# Nanobody design against a DUF3768 protein

The target is a DUF3768 domain-containing protein from Alphaproteobacteria.

Target sequence: MNNTEKIRLQNDALRLGMVRNGLFHVTSGIADQGAGFVMRARQQVAAYNNFTLDNDPYGEHDFGAFELDGQKLFFKIDYYDLETRAGSPDPADPDVTCRVLTVMLASEY

Starting nanobody, numbered sequentially along the chain: EVQLVESGGGLVQTGDSLRLSCAASGSISGLYGPAWFRQAPGKQRELVARVFSGGSEDYADFAKVRFTISRDTAKQTVYLQMSSLRPEDTAVYYCAVKAEFHNYWGQGTQVTVSS

Here is the predicted structure of the unmutated complex.
């Protein structure tokens, strides 16, 4: 299994809440809409499957865009070292990587 | 805004080597994940090689032995060294980099390998 495949599987697992060194965050724009909205956004991230060669050419499944309540949202996964102080030394190795998924409004960016 | 420009393609014979270059210009802050892709006639675009943020490299199976990705950060340039070229390597080769919410692509450079 090459490194891209390893990264993709770990990113898919993070969206499902099934990783040990993963964090799930939302921006203030998401949080301000209340806990129900946050939970529904998390559910849509977990179910997201609209990866194509055009929008995910690297095949990592590290970015997606979807709509919720008429608003466009993004999620993005970043790879840090375990202390989240710098980028991961090896994003394919879960023993040295902390994966951080962030959900945000498209309008925030 | 970023512009990527590939160069170094051309017509070569089986067994030859080529070095492709990709020069980046414009606002390069926040760019990462440089990569080479290729697209042969009638086929989908496919990854050839990429560099991770920590410096490790990944290659498609067809490229693992014959191709090497490298970069010169001082020149803002990414290279693809191709050796032992075969007719099946004939394609347009694109460089790409990742930004936070989208990717940038070059215009492509044609590599044609004749027998």
């Amino acid at each position: 299994m090459n490194n891209t495949e390893k990264i993709r599987l770990q990113n898919d697992a993070l969206r499902l809440g099934m990783v040990r060194n993963g964090l799930f965050h939302v921006t203030s724009g998401i949080a301000d809409q209340g806990a129900g909205f946050v939970m529904r956004a998390r559910q849509q991230v977990a179910a997201y499957n609209n990866f194509t060669l055009d929008n995910d050419p690297y095949g990592e499944h590290d970015f997606g865009a979807f709509e919720l309540d008429g608003q466009k949202l993004f999620f993005k996964i970043d790879y840090y070292d375990l202390e989240t102080r710098a980028g991961s030394p090896d994003p394919a190795d879960p023993d040295v990587t902390c994966r951080v998924l962030t959900v945000m409004l498209a309008s925030e960016y | 805004e970023v512009q990527l420009v590939e160069s170094g393609g051309g017509l070569v014979q089986t067994g030859d080597s080529l070095r492709l270059s990709c020069a980046a210009s414009g606002s390069i802050s926040g760019l990462y994940g440089p990569a080479w892709f290729r697209q042969a006639p009638g086929k989908q675009r496919e990854l050839v090689a990429r560099v991770f943020s920590g410096g490790s490299e990944d290659y498609a199976d067809f490229a693992k032995v014959r191709f090497t990705i490298s970069r010169d950060t001082a020149k803002q340039t990414v290279y693809l060294q191709m050796s032992s070229l075969r007719p099946e390597d004939t394609a347009v080769y694109y460089c790409a980099v990742k930004a936070e919410f989208h990717n940038y692509w070059g215009q492509g450079t044609q590599v044609t390998v004749s027998s």

All structures and binding effects described here are computed, and none has been measured.

## Around the target's N-terminus and Tyr58

Q: The binder's Asp58, in CDR2, packs against the target's Asn3 and hydrogen-bonds to Thr4. What does D58R do?

A: Predicted binding is greatly reduced, and the model cannot place the variant with confidence. Arginine is long and positive, so it probably cannot reproduce the hydrogen bonds that a short carboxylate accepts at the start of this helix.

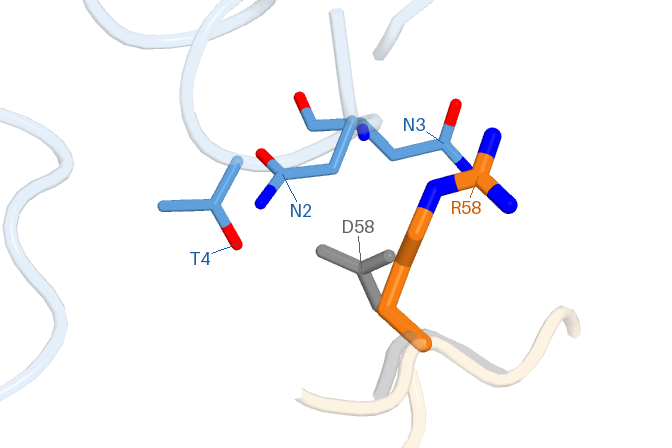
D58R laid onto the parent's pose near the target's Asn2, Asn3 and Thr4, with the old side chain gray, the new one orange and target residues blue. Throughout, dashed lines are the polar contacts of just the one model drawn; some don't hold up in repeat predictions, and the text doesn't count them.

Q: In CDR1, Gly33 makes a backbone hydrogen bond to the target's Tyr58, which Pro34 grazes. CDR2's Arg50 packs against that tyrosine and forms a salt bridge with the target's Glu60. How does G33Y+P34M+R50Y fare?

A: It scores far below the parent and yields no reliable complex. Tyrosine cannot replace Arg50's salt bridge, but any of the substitutions could be responsible.

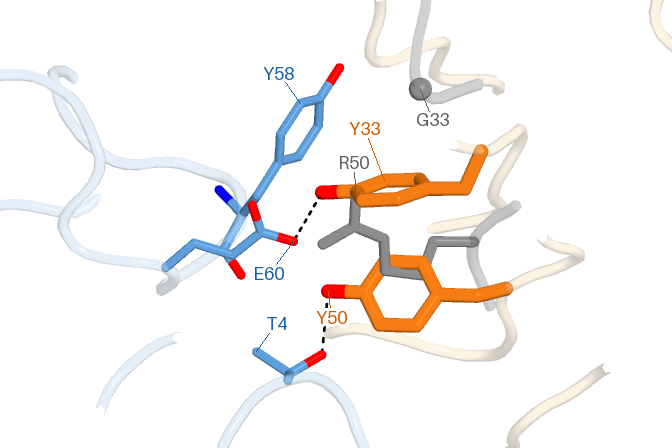
R50Y and G33Y with the target's Thr4, Tyr58 and Glu60.

Q: What about G33E alone, at the glycine whose backbone bonds to the target's Tyr58?

A: Predicted affinity increases greatly, and this variant becomes the parent. Locally the result is puzzling: the backbone bond disappears and Glu33 sits near the target's like-charged Glu60. Elsewhere, the binder's Leu31 gains packing on Tyr80 and its Ser56 bonds to the backbone of Pro89, while some packing on Asn3, Pro57 and Tyr58 is lost. The benefit may come from this resettling of the loops.

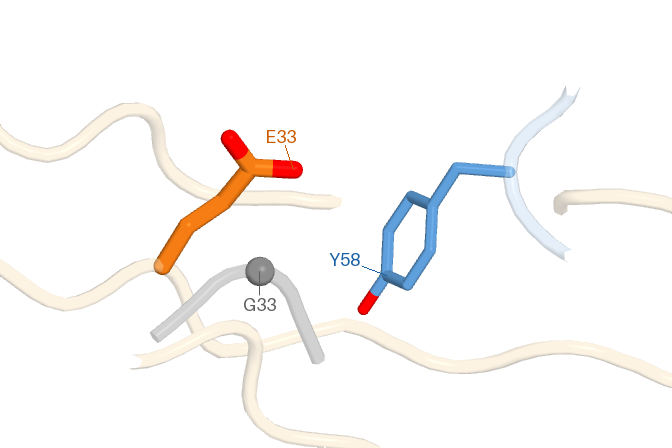
G33E beside the target's Tyr58.

Q: Ala96, at the base of CDR3, now only brushes the target's Tyr58. What follows from A96L?

A: The variant is less likely to bind, by the model. Leu96 does pack against the target's Pro57 and Tyr58, but the binder's Lys98 loses its salt bridge to Glu60 and Leu31 leaves Tyr80. The added bulk seems to displace more than it contributes.

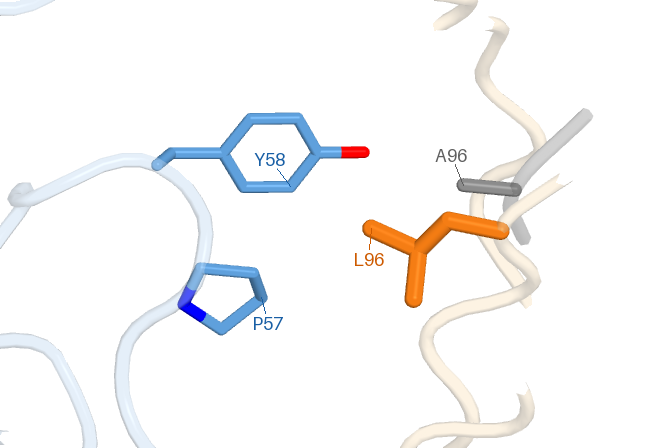
A96L with the target's Pro57 and Tyr58.

## CDR2 and its neighbours

Q: The binder's Gly54 lightly touches Gly87 and Ser88 in a target loop. What is the effect of G54F?

A: It is computed to be highly unfavorable. The ring packs on Gly87, but the binder loses the hydrogen bonds from Arg50 to Thr4 and from Ser56 to Pro89, along with Leu31's packing on Tyr80. There may be too little room here for a side chain.

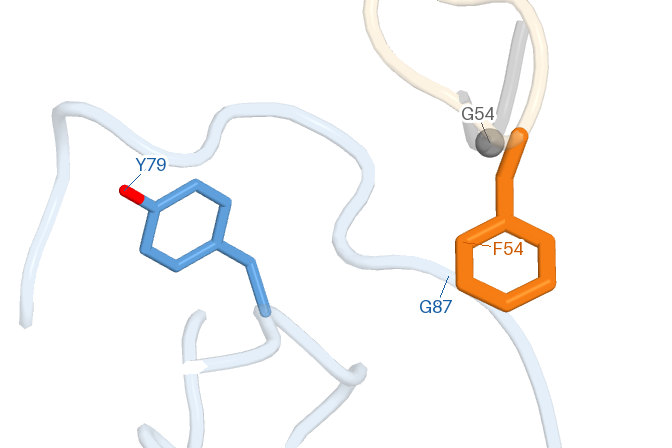
G54F near the target's Tyr79 and Gly87, with the parent laid onto the variant's pose.

Q: How does G54V, a smaller side chain facing the same Gly87 and Ser88, compare with the parent?

A: It scores far below, with no dependable binding pose. Since valine is also costly, the position may need glycine's minimal size or its backbone freedom.

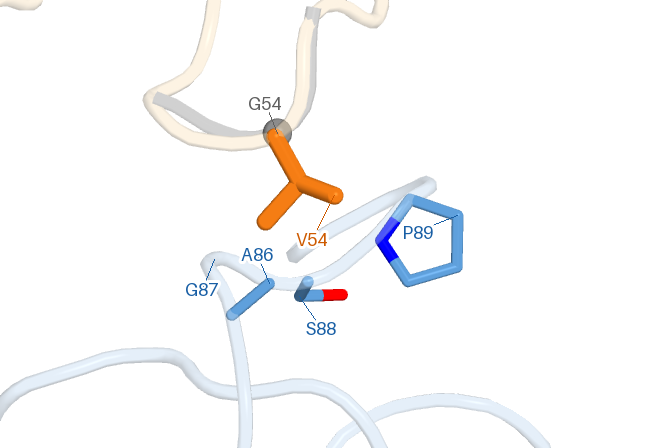
G54V laid onto the parent's pose beside the target's Ala86, Gly87, Ser88 and Pro89.

Q: The binder's Phe52 packs on the target's Ile7 and Pro91, Asp58 bonds to Asn3, and Phe101 in CDR3 rests on Lys76 and Tyr109. What happens with F52I+D58H+F101M?

A: Predicted affinity decreases sharply, and the model finds no convincing placement. Two aromatic rings and a carboxylate go at once, so their separate costs are unknown.

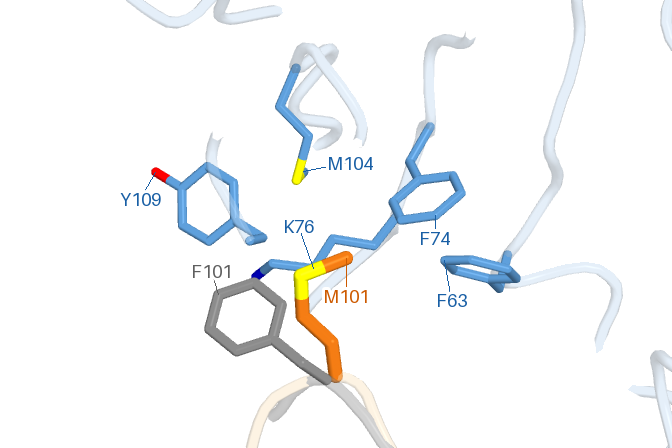
F101M laid onto the parent's pose among the target's Phe63, Phe74, Lys76, Met104 and Tyr109.

Q: The binder's Arg50 now links the target's Thr4, by a hydrogen bond, and Glu60, by a salt bridge. What does R50K change?

A: Predicted binding is much reduced. Lys50 keeps the salt bridge and packs on the target's Tyr58, but the Thr4 bond is gone. Charge alone appears insufficient: arginine's broad guanidinium group can serve both partners.

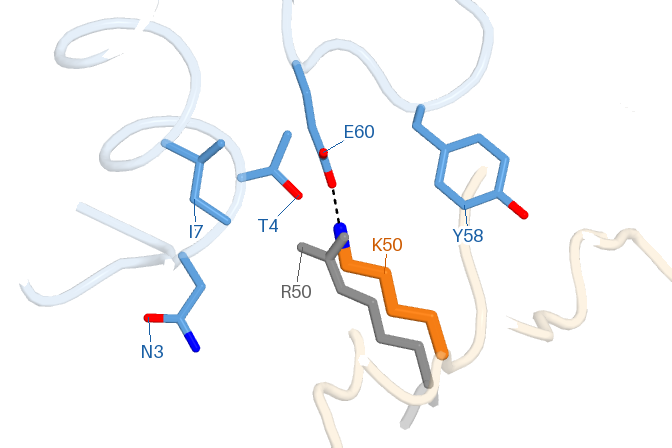
R50K with the target's Asn3, Thr4, Ile7, Tyr58 and Glu60.

## CDR1 and the tip of CDR2

Q: Ala35 of CDR1 packs against the target's Tyr58. What is the result of A35P?

A: The variant is far less likely to bind, by the model, which settles on no trustworthy complex. Proline lacks a backbone NH and may distort the binder's strand beneath the tyrosine.

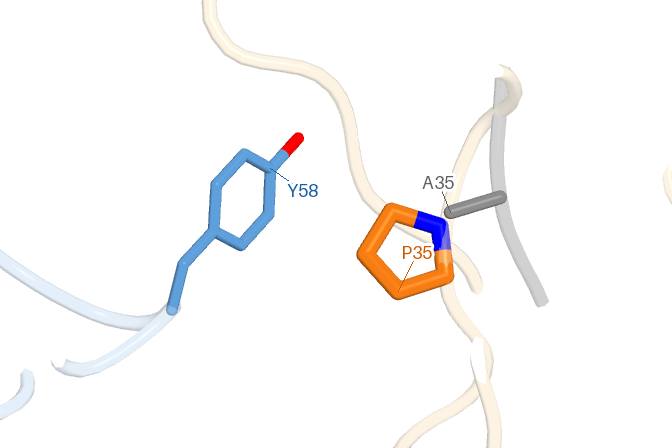
A35P beside the target's Tyr58.

Q: The binder's Ser53 makes only glancing contact with the target's Tyr79 and Gly87. How does S53N score?

A: Predicted binding is essentially unchanged, and the parent is kept. Asn53 still skims Gly87, while Leu31 loses its packing on the target's Tyr80. With so little contact, position 53 probably accommodates either small polar residue.

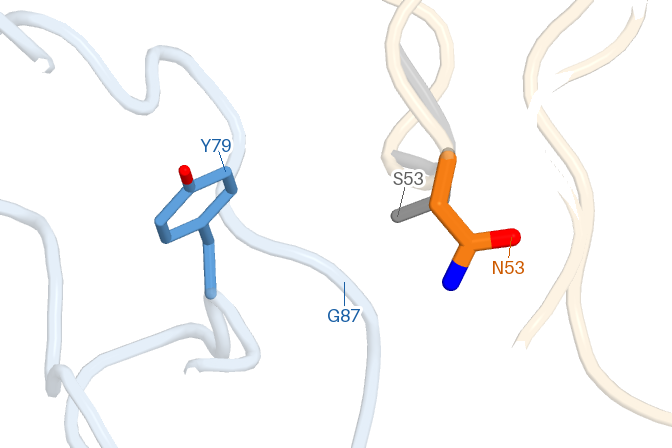
S53N with the target's Tyr79 and Gly87.

Q: The binder's Leu31 packs on the target's Tyr80, Gly54 lies by Gly87 and Ser88, and Asn103 grazes Pro57 and Tyr58. What comes of L31Q+G54Y+N103S?

A: The combination is computed to be very unfavorable, and its pose is uncertain. Tyr54 is a plausible cause, given the earlier substitutions there, but the other two may contribute.

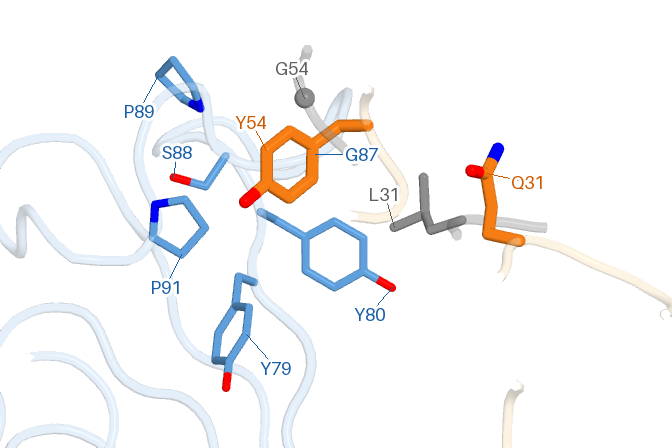
G54Y and L31Q near the target's Tyr79, Tyr80, Gly87, Ser88, Pro89 and Pro91.

## CDR3, the target's strands and adjoining loops

Q: Asn103 of CDR3 has only slight contact with the target's Pro57 and Tyr58. What does N103D do?

A: Predicted binding is greatly improved, and the substitution is carried forward. Despite the target's nearby Asp62, Asp103 forms a salt bridge with Lys76, and its backbone bonds to Tyr109. The binder's Phe101 leaves those two residues, Ala99's backbone bonds to Lys76, and Gly54 makes a backbone-to-backbone bond with the target's Ser88. The new charge pair probably anchors a rearranged CDR3.

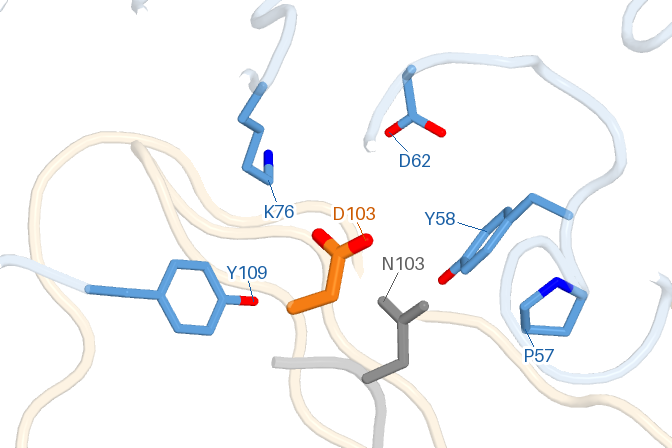
N103D with the target's Pro57, Tyr58, Asp62, Lys76 and Tyr109.

Q: With the binder's Gly54 now bonded to the backbone of the target's Ser88, what is the effect of G54D?

A: Predicted affinity decreases steeply. The backbone bond is lost, Asp54 approaches the target's Asp90, and the binder's contacts from Phe52 to Ile7 and from Asp58 to Asn3 weaken or break. Repulsion may add to the difficulty of fitting a side chain here.

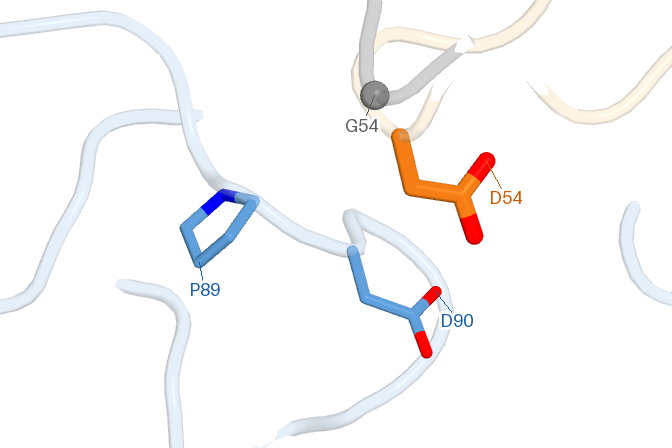
G54D near the target's Pro89 and Asp90, with the parent laid onto the variant's pose.

Q: The binder's Arg50 bridges the target's Thr4 and Glu60, Glu100 packs on and bonds to Tyr80, and Phe101 packs on Thr102 while its backbone bonds to Asp78. How does R50F+E100R+F101Y fare?

A: It scores far below the parent, and no clear binding mode emerges. Losing Arg50 could suffice, since even lysine is a poor replacement, though this variant does not isolate it.

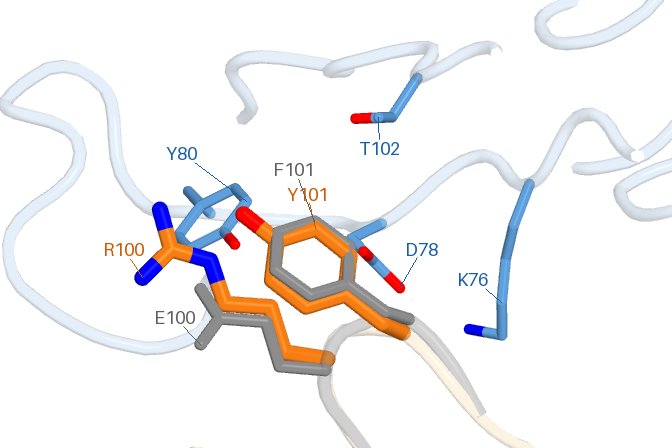
F101Y and E100R laid onto the parent's pose by the target's Lys76, Asp78, Tyr80 and Thr102.

Q: The binder's Leu31 packs on the target's Asp78 and Tyr80, Glu100 contacts Tyr80, and Phe101 contacts Asp78 and Thr102. What about L31V+E100S+F101Q?

A: Predicted binding is improved, making this the new parent. Val31 still packs on Tyr80, Ser100 hydrogen-bonds to it, and Gln101 keeps the backbone bond to Asp78. The binder's Phe52 and Ser53 gain packing on Asn3 and Gly87, respectively, and Glu33 is no longer close to Glu60, although Gly54 loses its bond to Ser88. Trimmer side chains may let the loops settle better, but no single substitution can take the credit.

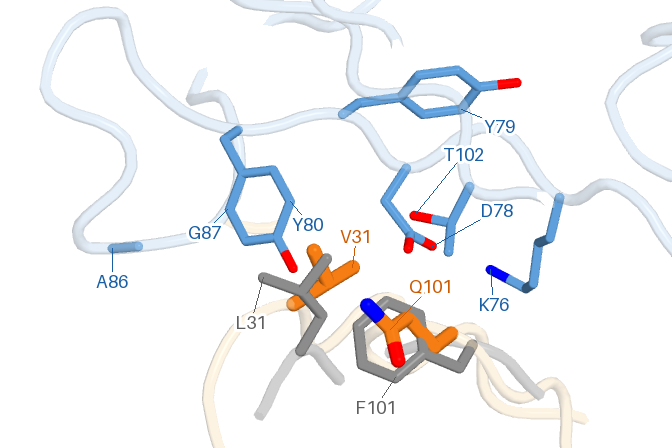
F101Q and L31V with the target's Lys76, Asp78, Tyr79, Tyr80, Ala86, Gly87 and Thr102.

Q: The binder's Glu33 now just skirts the target's Tyr58, Tyr79 and Pro91. What happens with E33T?

A: The variant is much less likely to bind, by the model. Thr33 only grazes Tyr58, and the framework's Arg45 loses its backbone partner Asp54 and its packing on Pro57, both on the target. Contacts at position 33 do not explain so large a change, so the effect may be indirect.

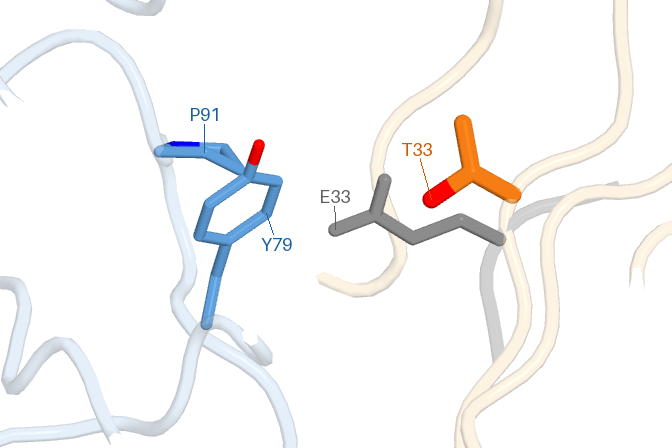
E33T near the target's Tyr79 and Pro91.

Q: The binder's Asp103 pairs with the target's Lys76 and makes a backbone bond to Tyr109. What does D103E do?

A: It is computed to be strongly unfavorable. The binder shifts and Glu103 packs on the target's Tyr58, giving up both bonds. Packing on Tyr80, Gly87 and Pro91 is also lost. The salt bridge seems to depend on aspartate's shorter reach as well as its charge.

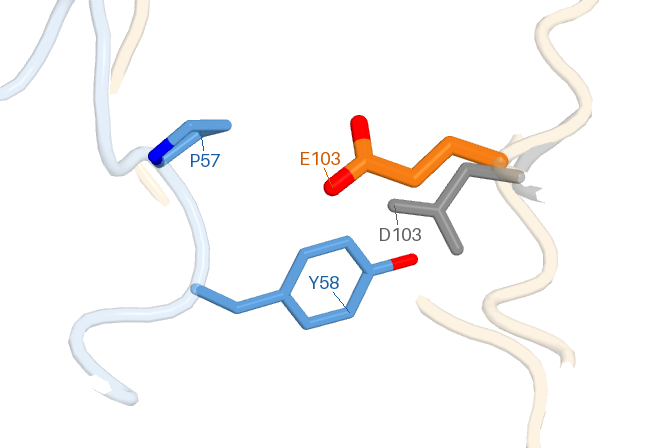
D103E by the target's Pro57 and Tyr58, with the parent laid onto the variant's pose.

## What this target wants

The best design carries L31V+G33E+E100S+F101Q+N103D. It scores far above the starting nanobody, with a confidently predicted interface.

Final sequence: EVQLVESGGGLVQTGDSLRLSCAASGSISGVYEPAWFRQAPGKQRELVARVFSGGSEDYADFAKVRFTISRDTAKQTVYLQMSSLRPEDTAVYYCAVKASQHDYWGQGTQVTVSS

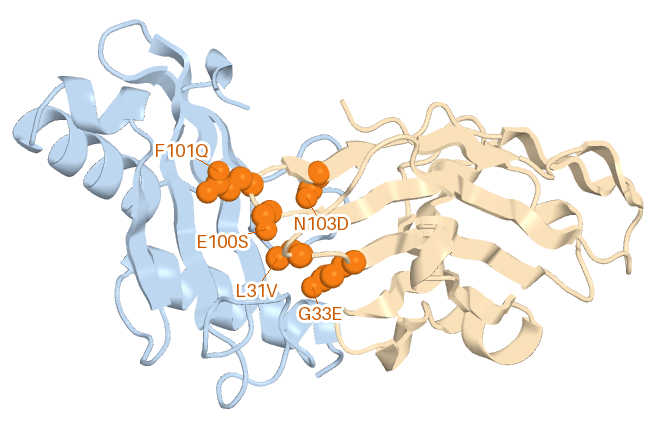
The final complex, with the target pale blue, the binder pale orange and the side chains that differ from the start as orange spheres.

The predictions favor precisely placed charges on the binder: Arg50 between the target's Thr4 and Glu60, Asp103 against Lys76, and a short acid at 58 beside Asn3. Lys98 also pairs with the target's Glu60 and Asp62, though it is never varied. Glutamate is preferred over glycine or threonine at 33, for reasons the contacts leave unclear.

In the model, the binder's Phe37 and Trp105 cover the target's Pro57 and Tyr58, and Phe52 lies across Asn3, Ile7 and Pro91. Val31, Ser100 and Gln101 are favored as a set, supplying compact packing and hydrogen bonds along the target's Asp78 and Tyr80.

The predictions argue for keeping glycine at binder position 54 and against proline at 35, leucine at 96 or arginine at 58. They also disfavor the seemingly conservative R50K and D103E, which keep the charge but change the shape that presents it.